# Mutations in a nanobody directed at the phosphocarrier protein HPr

The target is the phosphocarrier protein HPr from an unclassified Streptomyces.

Target sequence: MPERHATVLCSQGLHARPAAAFARAAAETSHRITVRRTDGNPVSGSSTLMLMSLGLKEGEQVVLASDDETAGPALDHLAALLATELDGQ

Starting nanobody, numbered sequentially along the chain: EVQLVESGGGLVQPGGSLRLSCAASDYTFSSRDMGWYRQAPGKGREFVAAITPGGIPYYADSVKGRFTISRDNSKNTVYLQMNSLRAEDTAVYYCAADGLGGVFGLYWGQGTQVTVSS

Computed backbone of the complex, before any changes:
């Protein structure tokens, strides 16, 4: 299962607007994407509410994963998005 | 559009219990992740609990073991059973619903006040 480690660089953390932007991008990949804290349980990467449940703040690390062996490029893209503000764009 | 109406808030002594309800006007309720958030004066909204369509619950560390989220899809309702309440649980509690079908914003209720005071 491909995985990518990423750091949240949203200055206000992964609150409602950035979470929604990420969820939209994850859904658009057409892969099953999960997101978790390093030591936490995964949530669906296409669920805004569940992403917010992780309580991610600026500087915190996450693991992006998929059970789809072809998802590597999609995970790279999503990891890069976490380095932006994701502010409803 | 989803409309969410919270009820069940009130004044309770420390150690007491309350059960919050959130009724949804949404025909697709059974397909949505649902959650509870709270906001104390002067603070931002804080995650409390969430529940998947299949009934898998998630909790903030501060409420684990004291709060239980549940849902009744036949009534389009999500519940929050709050036990062993503490003063720090005082807040406005908001029901939230996840979007579906390309909608990624959340729907929020108007909130219900919970006050834990001796």
């Amino acid at each position: 299962m491909p995985e990518r480690h990423a750091t949240v660089l949203c200055s206000q953390g992964l609150h409602a607007r950035p979470a929604a932007a990420f969820a939209r991008a994850a859904a658009e990949t057409s892969h099953r994407i999960t997101v978790r804290r390093t030591d936490g349980n995964p949530v669906s990467g296409s669920s805004t509410l569940m992403l917010m449940s992780l309580g991610l703040k600026e500087g915190e690390q996450v693991v992006l994963a998929s059970d789809d062996e072809t998802a590597g490029p999609a995970l790279d893209h999503l990891a890069a998005l976490l380095a932006t503000e994701l502010d409803g764009q | 559009e989803v409309q969410l109406v919270e009820s069940g808030g009130g004044l309770v002594q420390p150690g007491g219990s309350l059960r919050l309800s959130c009724a949804a006007s949404d025909y697709t309720f059974s397909s949505r992740d649902m959650g509870w958030y709270r906001q104390a004066p002067g603070k931002g909204r804080e995650f409390v609990a969430a529940i998947t369509p299949g009934g898998i619950p998630y909790y903030a560390d501060s409420v684990k073991g004291r709060f239980t989220i549940s849902r009744d899809n036949s009534k389009n309702t999500v519940y929050l059973q709050m036990n062993s309440l503490r003063a720090e649980d005082t807040a406005v509690y908001y029901c939230a619903a996840d979007g579906l079908g390309g909608v990624f914003g959340l729907y929020w209720g108007q909130g219900t006040q919970v006050t834990v005071s001796s």

Nothing here rests on binding measurements; every structure and every effect is a computed prediction.

1. The first variant carries L106Q, and the predicted call is a large loss of binding relative to the starting design, which serves as the initial reference. Leu106, in the binder's CDR3, rests against Thr48, Leu49 and Met52 on a helical stretch of the target. With glutamine there, no reliable complex can be modelled. A polar amide is probably a poor partner for this largely hydrophobic patch. The reference is unchanged.

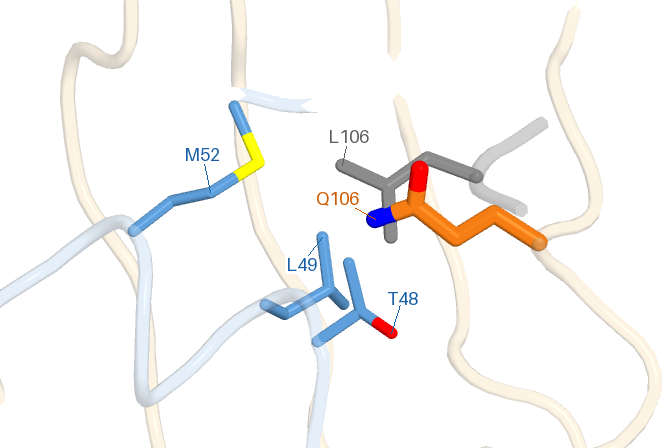
L106Q beside target Thr48, Leu49 and Met52, with the old side chain in gray, the new one in orange and target residues in blue. In every panel, a dashed line is a polar contact in that particular model; the description keeps to bonds found in a majority of the models.

2. The predicted effect of Y58R on binding is favorable. Tyr58, in the binder's CDR2, lies against target Met50. Arginine instead contacts target Val43 and forms a hydrogen bond to target Ser53. Its long aliphatic stem and polar tip plausibly suit a site where a hydrophobic side chain and a hydroxyl lie close together. This variant becomes the reference.

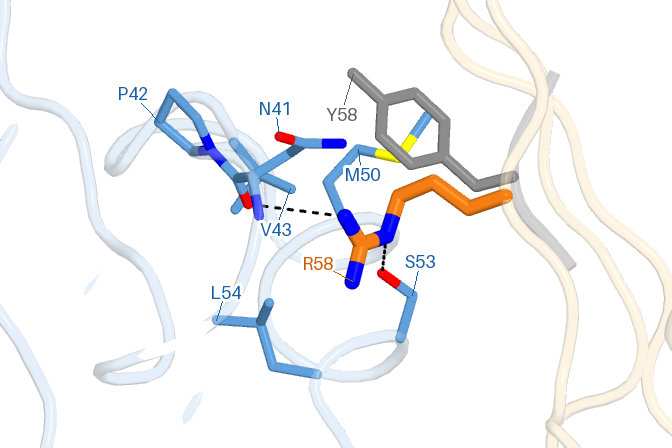
Y58R with target Val43, Met50, Ser53 and their neighbors.

3. According to the prediction, G35Q makes the binder much worse at holding the target. Gly35, in the binder's CDR1, only grazes target Leu49, and the glutamine variant yields no dependable binding arrangement. Glycine has no side chain, so the likely difficulty is a lack of room, perhaps compounded by placing an amide next to a leucine. The mutation is dropped.

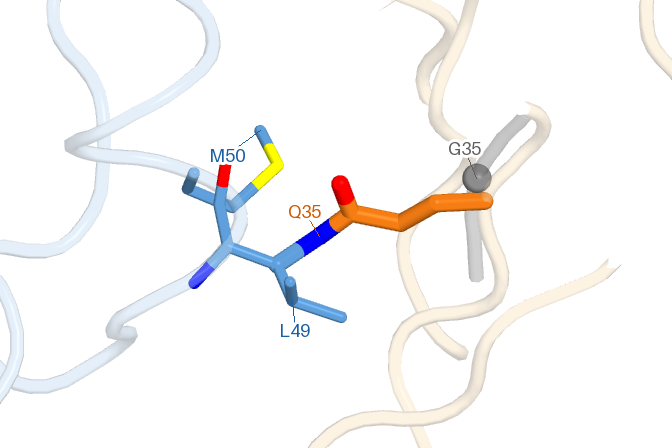
G35Q near target Leu49 and Met50.

4. For G35L, the predicted call is a sharp reduction in binding. Leucine could in principle turn the glycine's faint contact with target Leu49 into hydrophobic packing, but again the model cannot place the binder with any certainty. Since a polar and a nonpolar side chain fare alike, bulk is the more probable cause. The reference keeps Gly35.

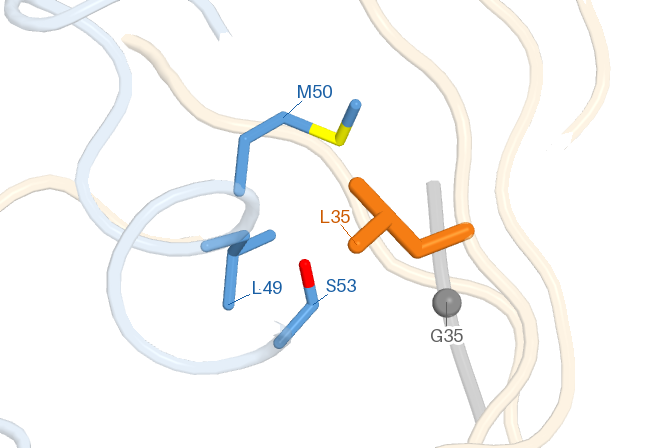
G35L near target Leu49, Met50 and Ser53.

5. The predicted effect of D98I on binding is neutral. Asp98, in the binder's CDR3, hydrogen-bonds to target Ser47 and to the backbone of Thr48 and Leu49, while also lying against Ser47 and Leu49. Isoleucine retains only the contact with Leu49. Burying a carboxylate carries a cost in lost hydration, so the hydrogen bonds may yield little net benefit over simple nonpolar contact. The reference stands.

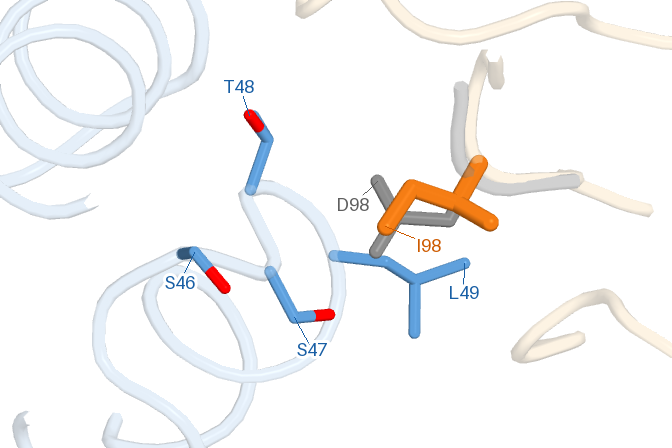
D98I alongside target Ser46, Ser47, Thr48 and Leu49.

6. According to the prediction, M34E, A50T, A96L and F104V together leave the binder worse at holding the target. In the binder, position 34 stays marginal to target Leu49, Thr50 contacts Leu49 where alanine met Met50, and Leu96 makes fuller contact with Leu49 than alanine did. Phe104 of CDR3 spans target Ala20, Ala23, Arg24 and Ala27, with a backbone hydrogen bond to Thr48; valine keeps only the Arg24 contact. No single mutation can be blamed, and none is retained.

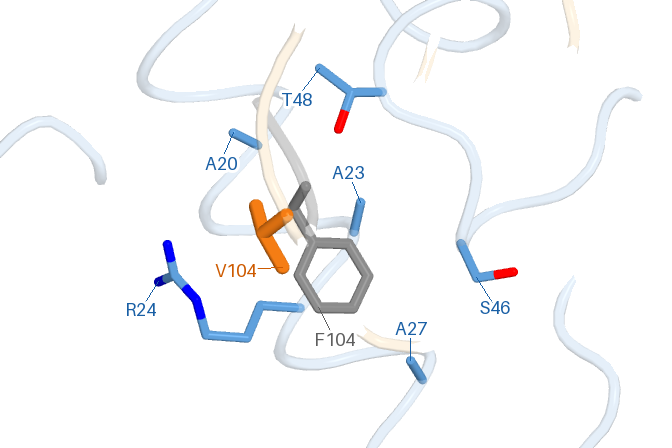
F104V facing target Ala20, Ala23, Arg24, Ala27 and Thr48.

7. The next variant combines D33N, T52E, R58I and F104V, and the predicted call is reduced binding. The binder's Asp33, in CDR1, hydrogen-bonds to target Ser47 and touches Met50, whereas asparagine keeps only the latter contact. Glu52 largely withdraws from target Met50, and Ile58 gives up the arginine's interactions with Val43 and Ser53. Val104 still reaches target Ala23 and Arg24 and keeps the backbone bond to Thr48. Elsewhere, the binder's Asp98 loses its bond to Thr48, and its Leu106 loses Met52. The damage is too dispersed to assign, and the reference is unchanged.

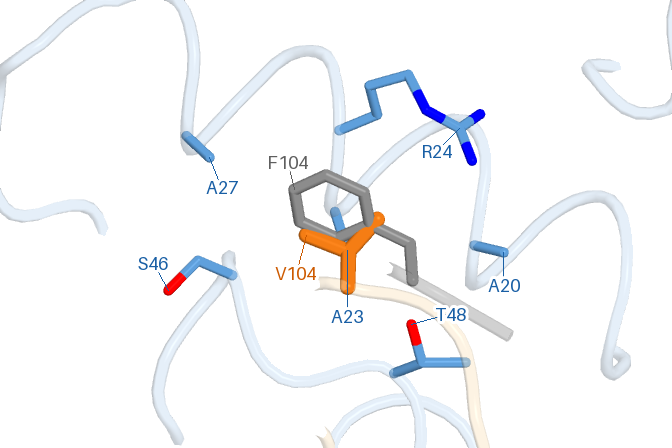
F104V in this combination, with target Ala20, Ala23, Arg24, Ala27 and Thr48.

8. The predicted effect of F104H on binding is neutral. Histidine, smaller and more polar than phenylalanine, maintains none of the contacts with the target's Ala20 to Ala27 helix or with Thr48, and the binder's Asp98 also slips off target Leu49. The contacts do not explain why these losses cost so little, and the result cautions against treating the phenyl ring as indispensable. Phe104 stays in the reference.

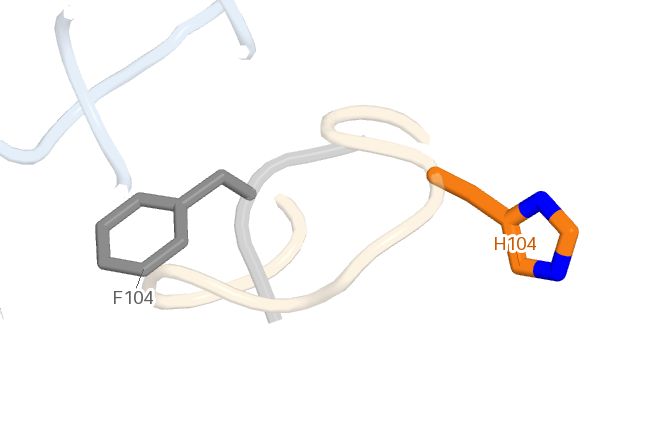
F104H, with the earlier binder superimposed on the new pose and no target residue near enough to draw.

9. According to the prediction, G102P makes the binder no better or worse at holding the target. Gly102, in the binder's CDR3, only brushes target Arg24, and proline has no persistent partner on the target. Proline restricts the backbone, but this peripheral position appears to tolerate it in the present design. The mutation is not carried forward.

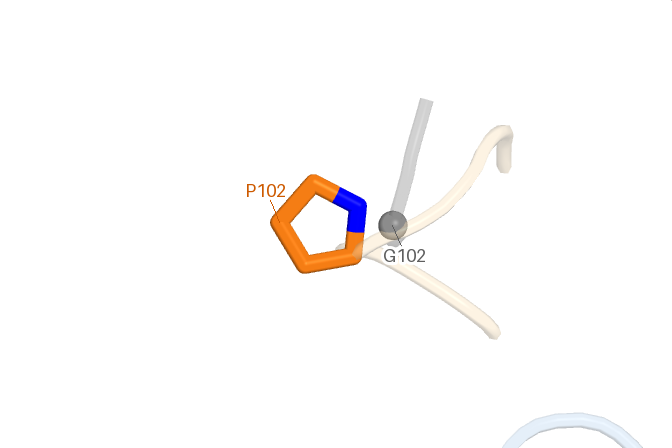
G102P, with no target residue close enough to appear.

10. For F104Y, the predicted call is essentially unchanged binding. Tyrosine covers target Ala20, Ala23, Arg24 and Ala27 as phenylalanine does, and the backbone hydrogen bond to Thr48 survives. The added hydroxyl finds no new partner, which is consistent with a neutral exchange. The reference stands.

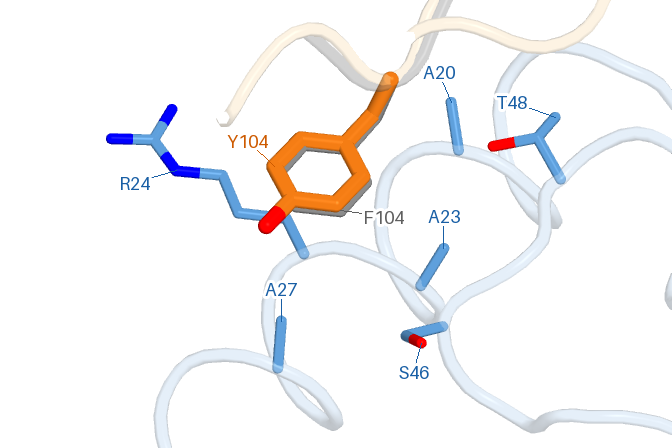
F104Y facing target Ala20, Ala23, Arg24, Ala27 and Thr48.

11. The predicted effect of D98I, G102P, F104W and L106N together is strongly detrimental. These CDR3 mutations replace residues facing target Ser47 to Leu49, Met52 and the helix bearing Arg24, and no credible complex emerges. D98I and G102P are each neutral alone, while L106N resembles the polar substitution of variant 1. Asn106 is therefore a reasonable suspect, although the bulky tryptophan or the combination itself may contribute. All are discarded.

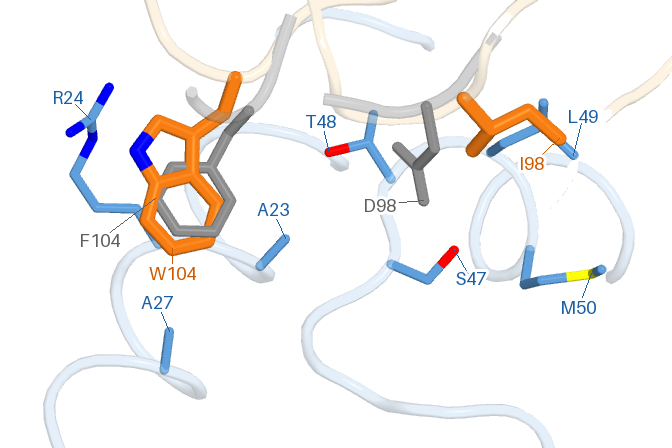
F104W and D98I, with the variant superimposed on the earlier pose, near target Ala23, Arg24, Ala27 and Ser47 to Met50.

12. According to the prediction, L106V makes the binder better at holding the target. Valine keeps the contacts with target Thr48 and Leu49 but no longer reaches Met52. The binder's framework residue Tyr37 gains contact with Leu49, and the backbone hydrogen bond to Thr48 passes from the binder's Phe104 to its Gly105. A shorter side chain that remains hydrophobic may let the surrounding residues settle more closely. This variant becomes the reference.

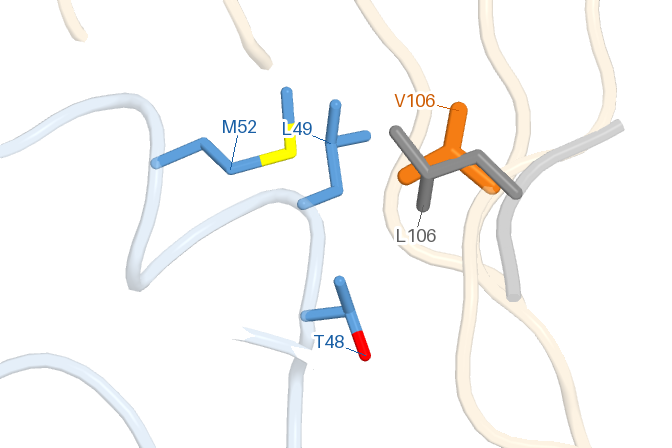
L106V beside target Thr48, Leu49 and Met52.

13. With G35A, P53S, D98N and V103N combined, the predicted call is enhanced binding. The methyl group of the binder's Ala35 meets target Leu49, while Asn98 keeps a contact with Leu49 but gives up the aspartate's hydrogen bonds. Binder positions 53 and 103 have no lasting target contact before or after. The binder's Thr52 and Arg58 both gain contact with target Met50, its Tyr37 loses contact with Leu49, and the backbone bond to Thr48 returns from Gly105 to Phe104. Closer enclosure of Met50 may help, but the gain belongs to the set as a whole. All four mutations enter the reference.

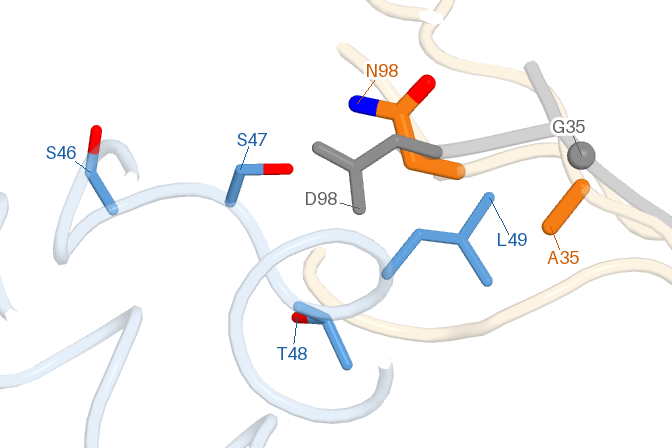
D98N and G35A near target Ser46, Ser47, Thr48 and Leu49.

14. The predicted effect of D33A on binding is detrimental. Alanine preserves the contact with target Met50 but cannot form the aspartate's hydrogen bond to target Ser47. With the binder's residue 98 no longer bonded to that serine, Asp33 is its remaining hydrogen-bond partner, which probably accounts for the loss. The reference keeps Asp33.

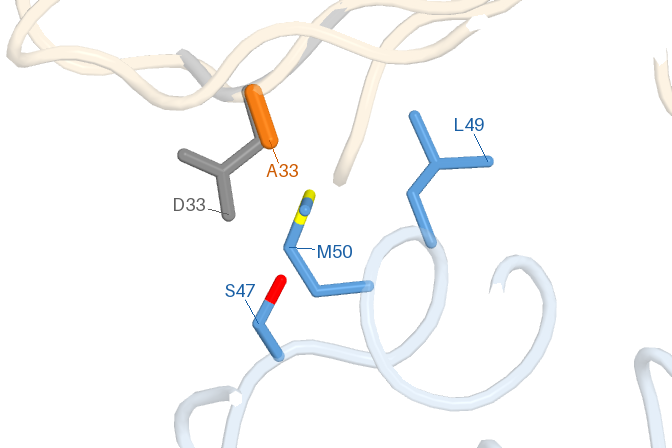
D33A near target Ser47, Leu49 and Met50.

15. According to the prediction, the reversion A35G leaves the binder about as good at holding the target. Without the methyl group, position 35 once more only skims target Leu49, and the binder's Val106 also loses contact with that leucine. Neither loss matters much, so Ala35 alone is unlikely to explain the gain in variant 13. The site appears to accept either of the two smallest residues. The reference retains alanine.

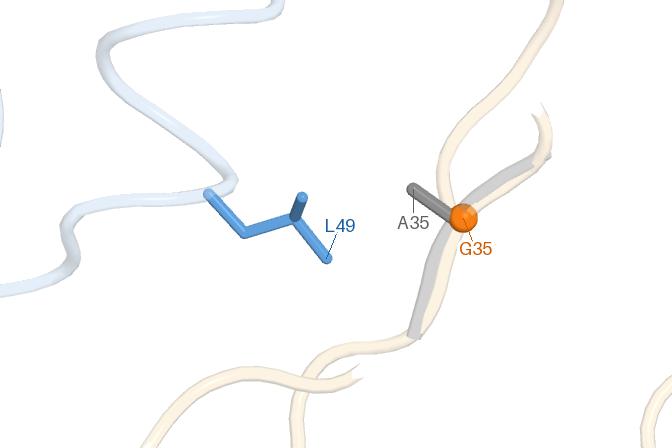
A35G next to target Leu49.

16. For D33K, A50N, A96L and A97L together, the predicted call is a severe loss of binding, with no trustworthy model of the complex. In the reference, the binder's Asp33 bonds to target Ser47, its Ala50 and Ala96 lie against Met50 and Leu49 respectively, and its Ala97 is at the fringe of Leu49. The mutations reverse a charge and enlarge three alanines. Crowding and the loss of the Ser47 partner are both plausible causes, but they cannot be separated. The reference is unchanged.

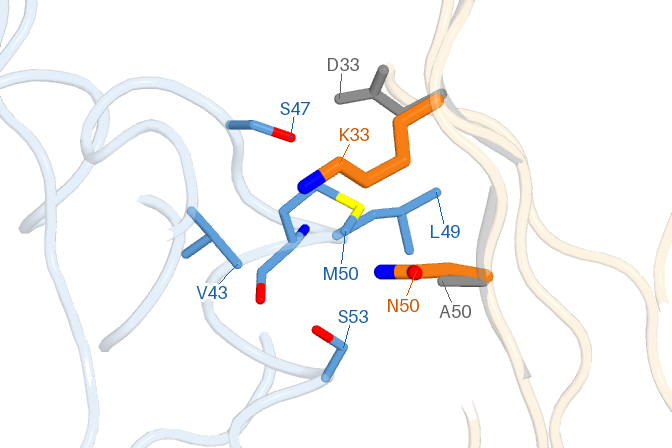
D33K and A50N, with the variant superimposed on the earlier pose, near target Val43, Ser47, Leu49, Met50 and Ser53.

17. The predicted effect of A35P, A97S, G102Y and F104P together is highly unfavorable, and the binder's placement becomes uncertain. Its Ala35 and Ala97 border target Leu49, while Gly102 and Phe104 in the current reference make backbone hydrogen bonds to target Arg24 and Thr48, respectively. Proline lacks an amide hydrogen and constrains the chain, and tyrosine removes the flexibility of glycine. A distorted backbone is thus a possible explanation, though no mutation is isolated. None is kept.

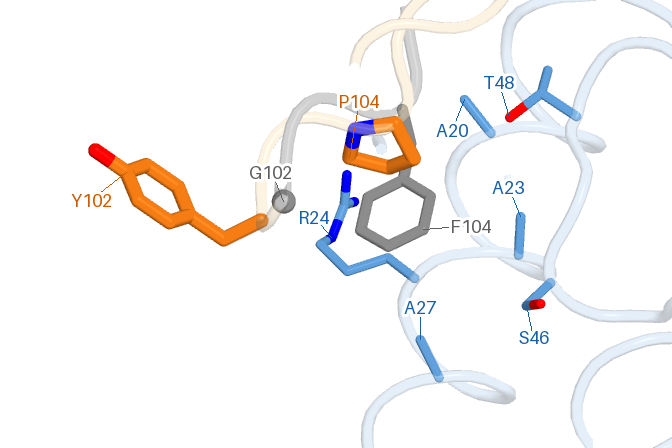
F104P and G102Y near target Ala20, Ala23, Arg24, Ala27 and Thr48.

18. According to the prediction, D33P makes the binder worse at holding the target. Like alanine, proline still touches target Met50 but offers no hydrogen bond to target Ser47. Two different side chains giving the same result support the inference that this bond matters. The reference keeps Asp33.

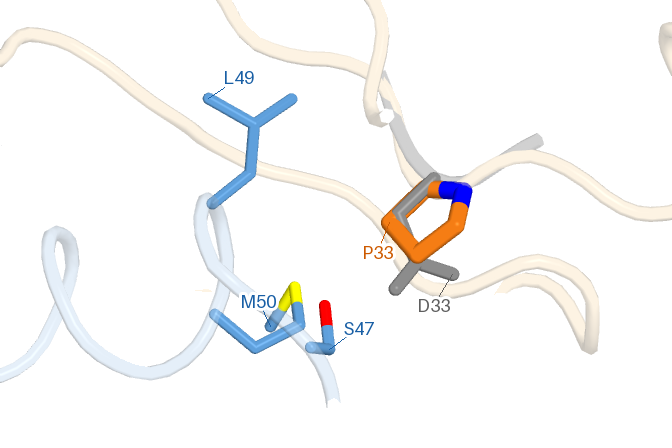
D33P near target Ser47, Leu49 and Met50.

The best design overall is variant 13, which carries G35A, P53S, Y58R, D98N, V103N and L106V. It is predicted to bind far better than the starting nanobody, and its interface is modelled with confidence.

Final sequence: EVQLVESGGGLVQPGGSLRLSCAASDYTFSSRDMAWYRQAPGKGREFVAAITSGGIPRYADSVKGRFTISRDNSKNTVYLQMNSLRAEDTAVYYCAANGLGGNFGVYWGQGTQVTVSS

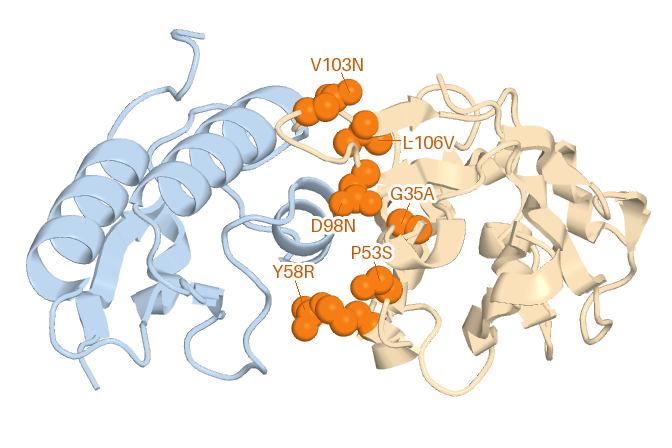
The final complex, with the target in pale blue, the binder in pale orange and side chains that differ from the start as orange spheres.

The predictions favor a binder that surrounds the target's Leu49, Met50 and Met52 with closely fitting, mostly nonpolar surfaces. The binder's Ala35, Ala96, Asn98 and Val106 meet Leu49; its Asp33, Ala50, Thr52 and Arg58 meet Met50; and its framework residues Tyr37 and Trp108 cover Met52. Binder position 106 does best with a compact hydrophobic residue, valine being preferred to leucine, and position 35 with glycine or alanine.

Among polar interactions, the predictions favor aspartate at binder position 33, bonded to target Ser47, and arginine at 58, bonded to target Ser53, which the framework's Phe47 also contacts. Binder position 98 is more permissive and does not need its charge. At 104, phenylalanine and tyrosine cover the target's Ala20 to Ala27 helix equally well, although the tolerance of histidine leaves the value of that contact uncertain.

The changes to avoid, on these predictions, are bulky side chains at binder position 35, polar amides at 106 and loss of the hydrogen bond from 33. Enlarging several interface alanines or introducing prolines at 35 and 104 also warrants caution, though that evidence comes only from combined mutations.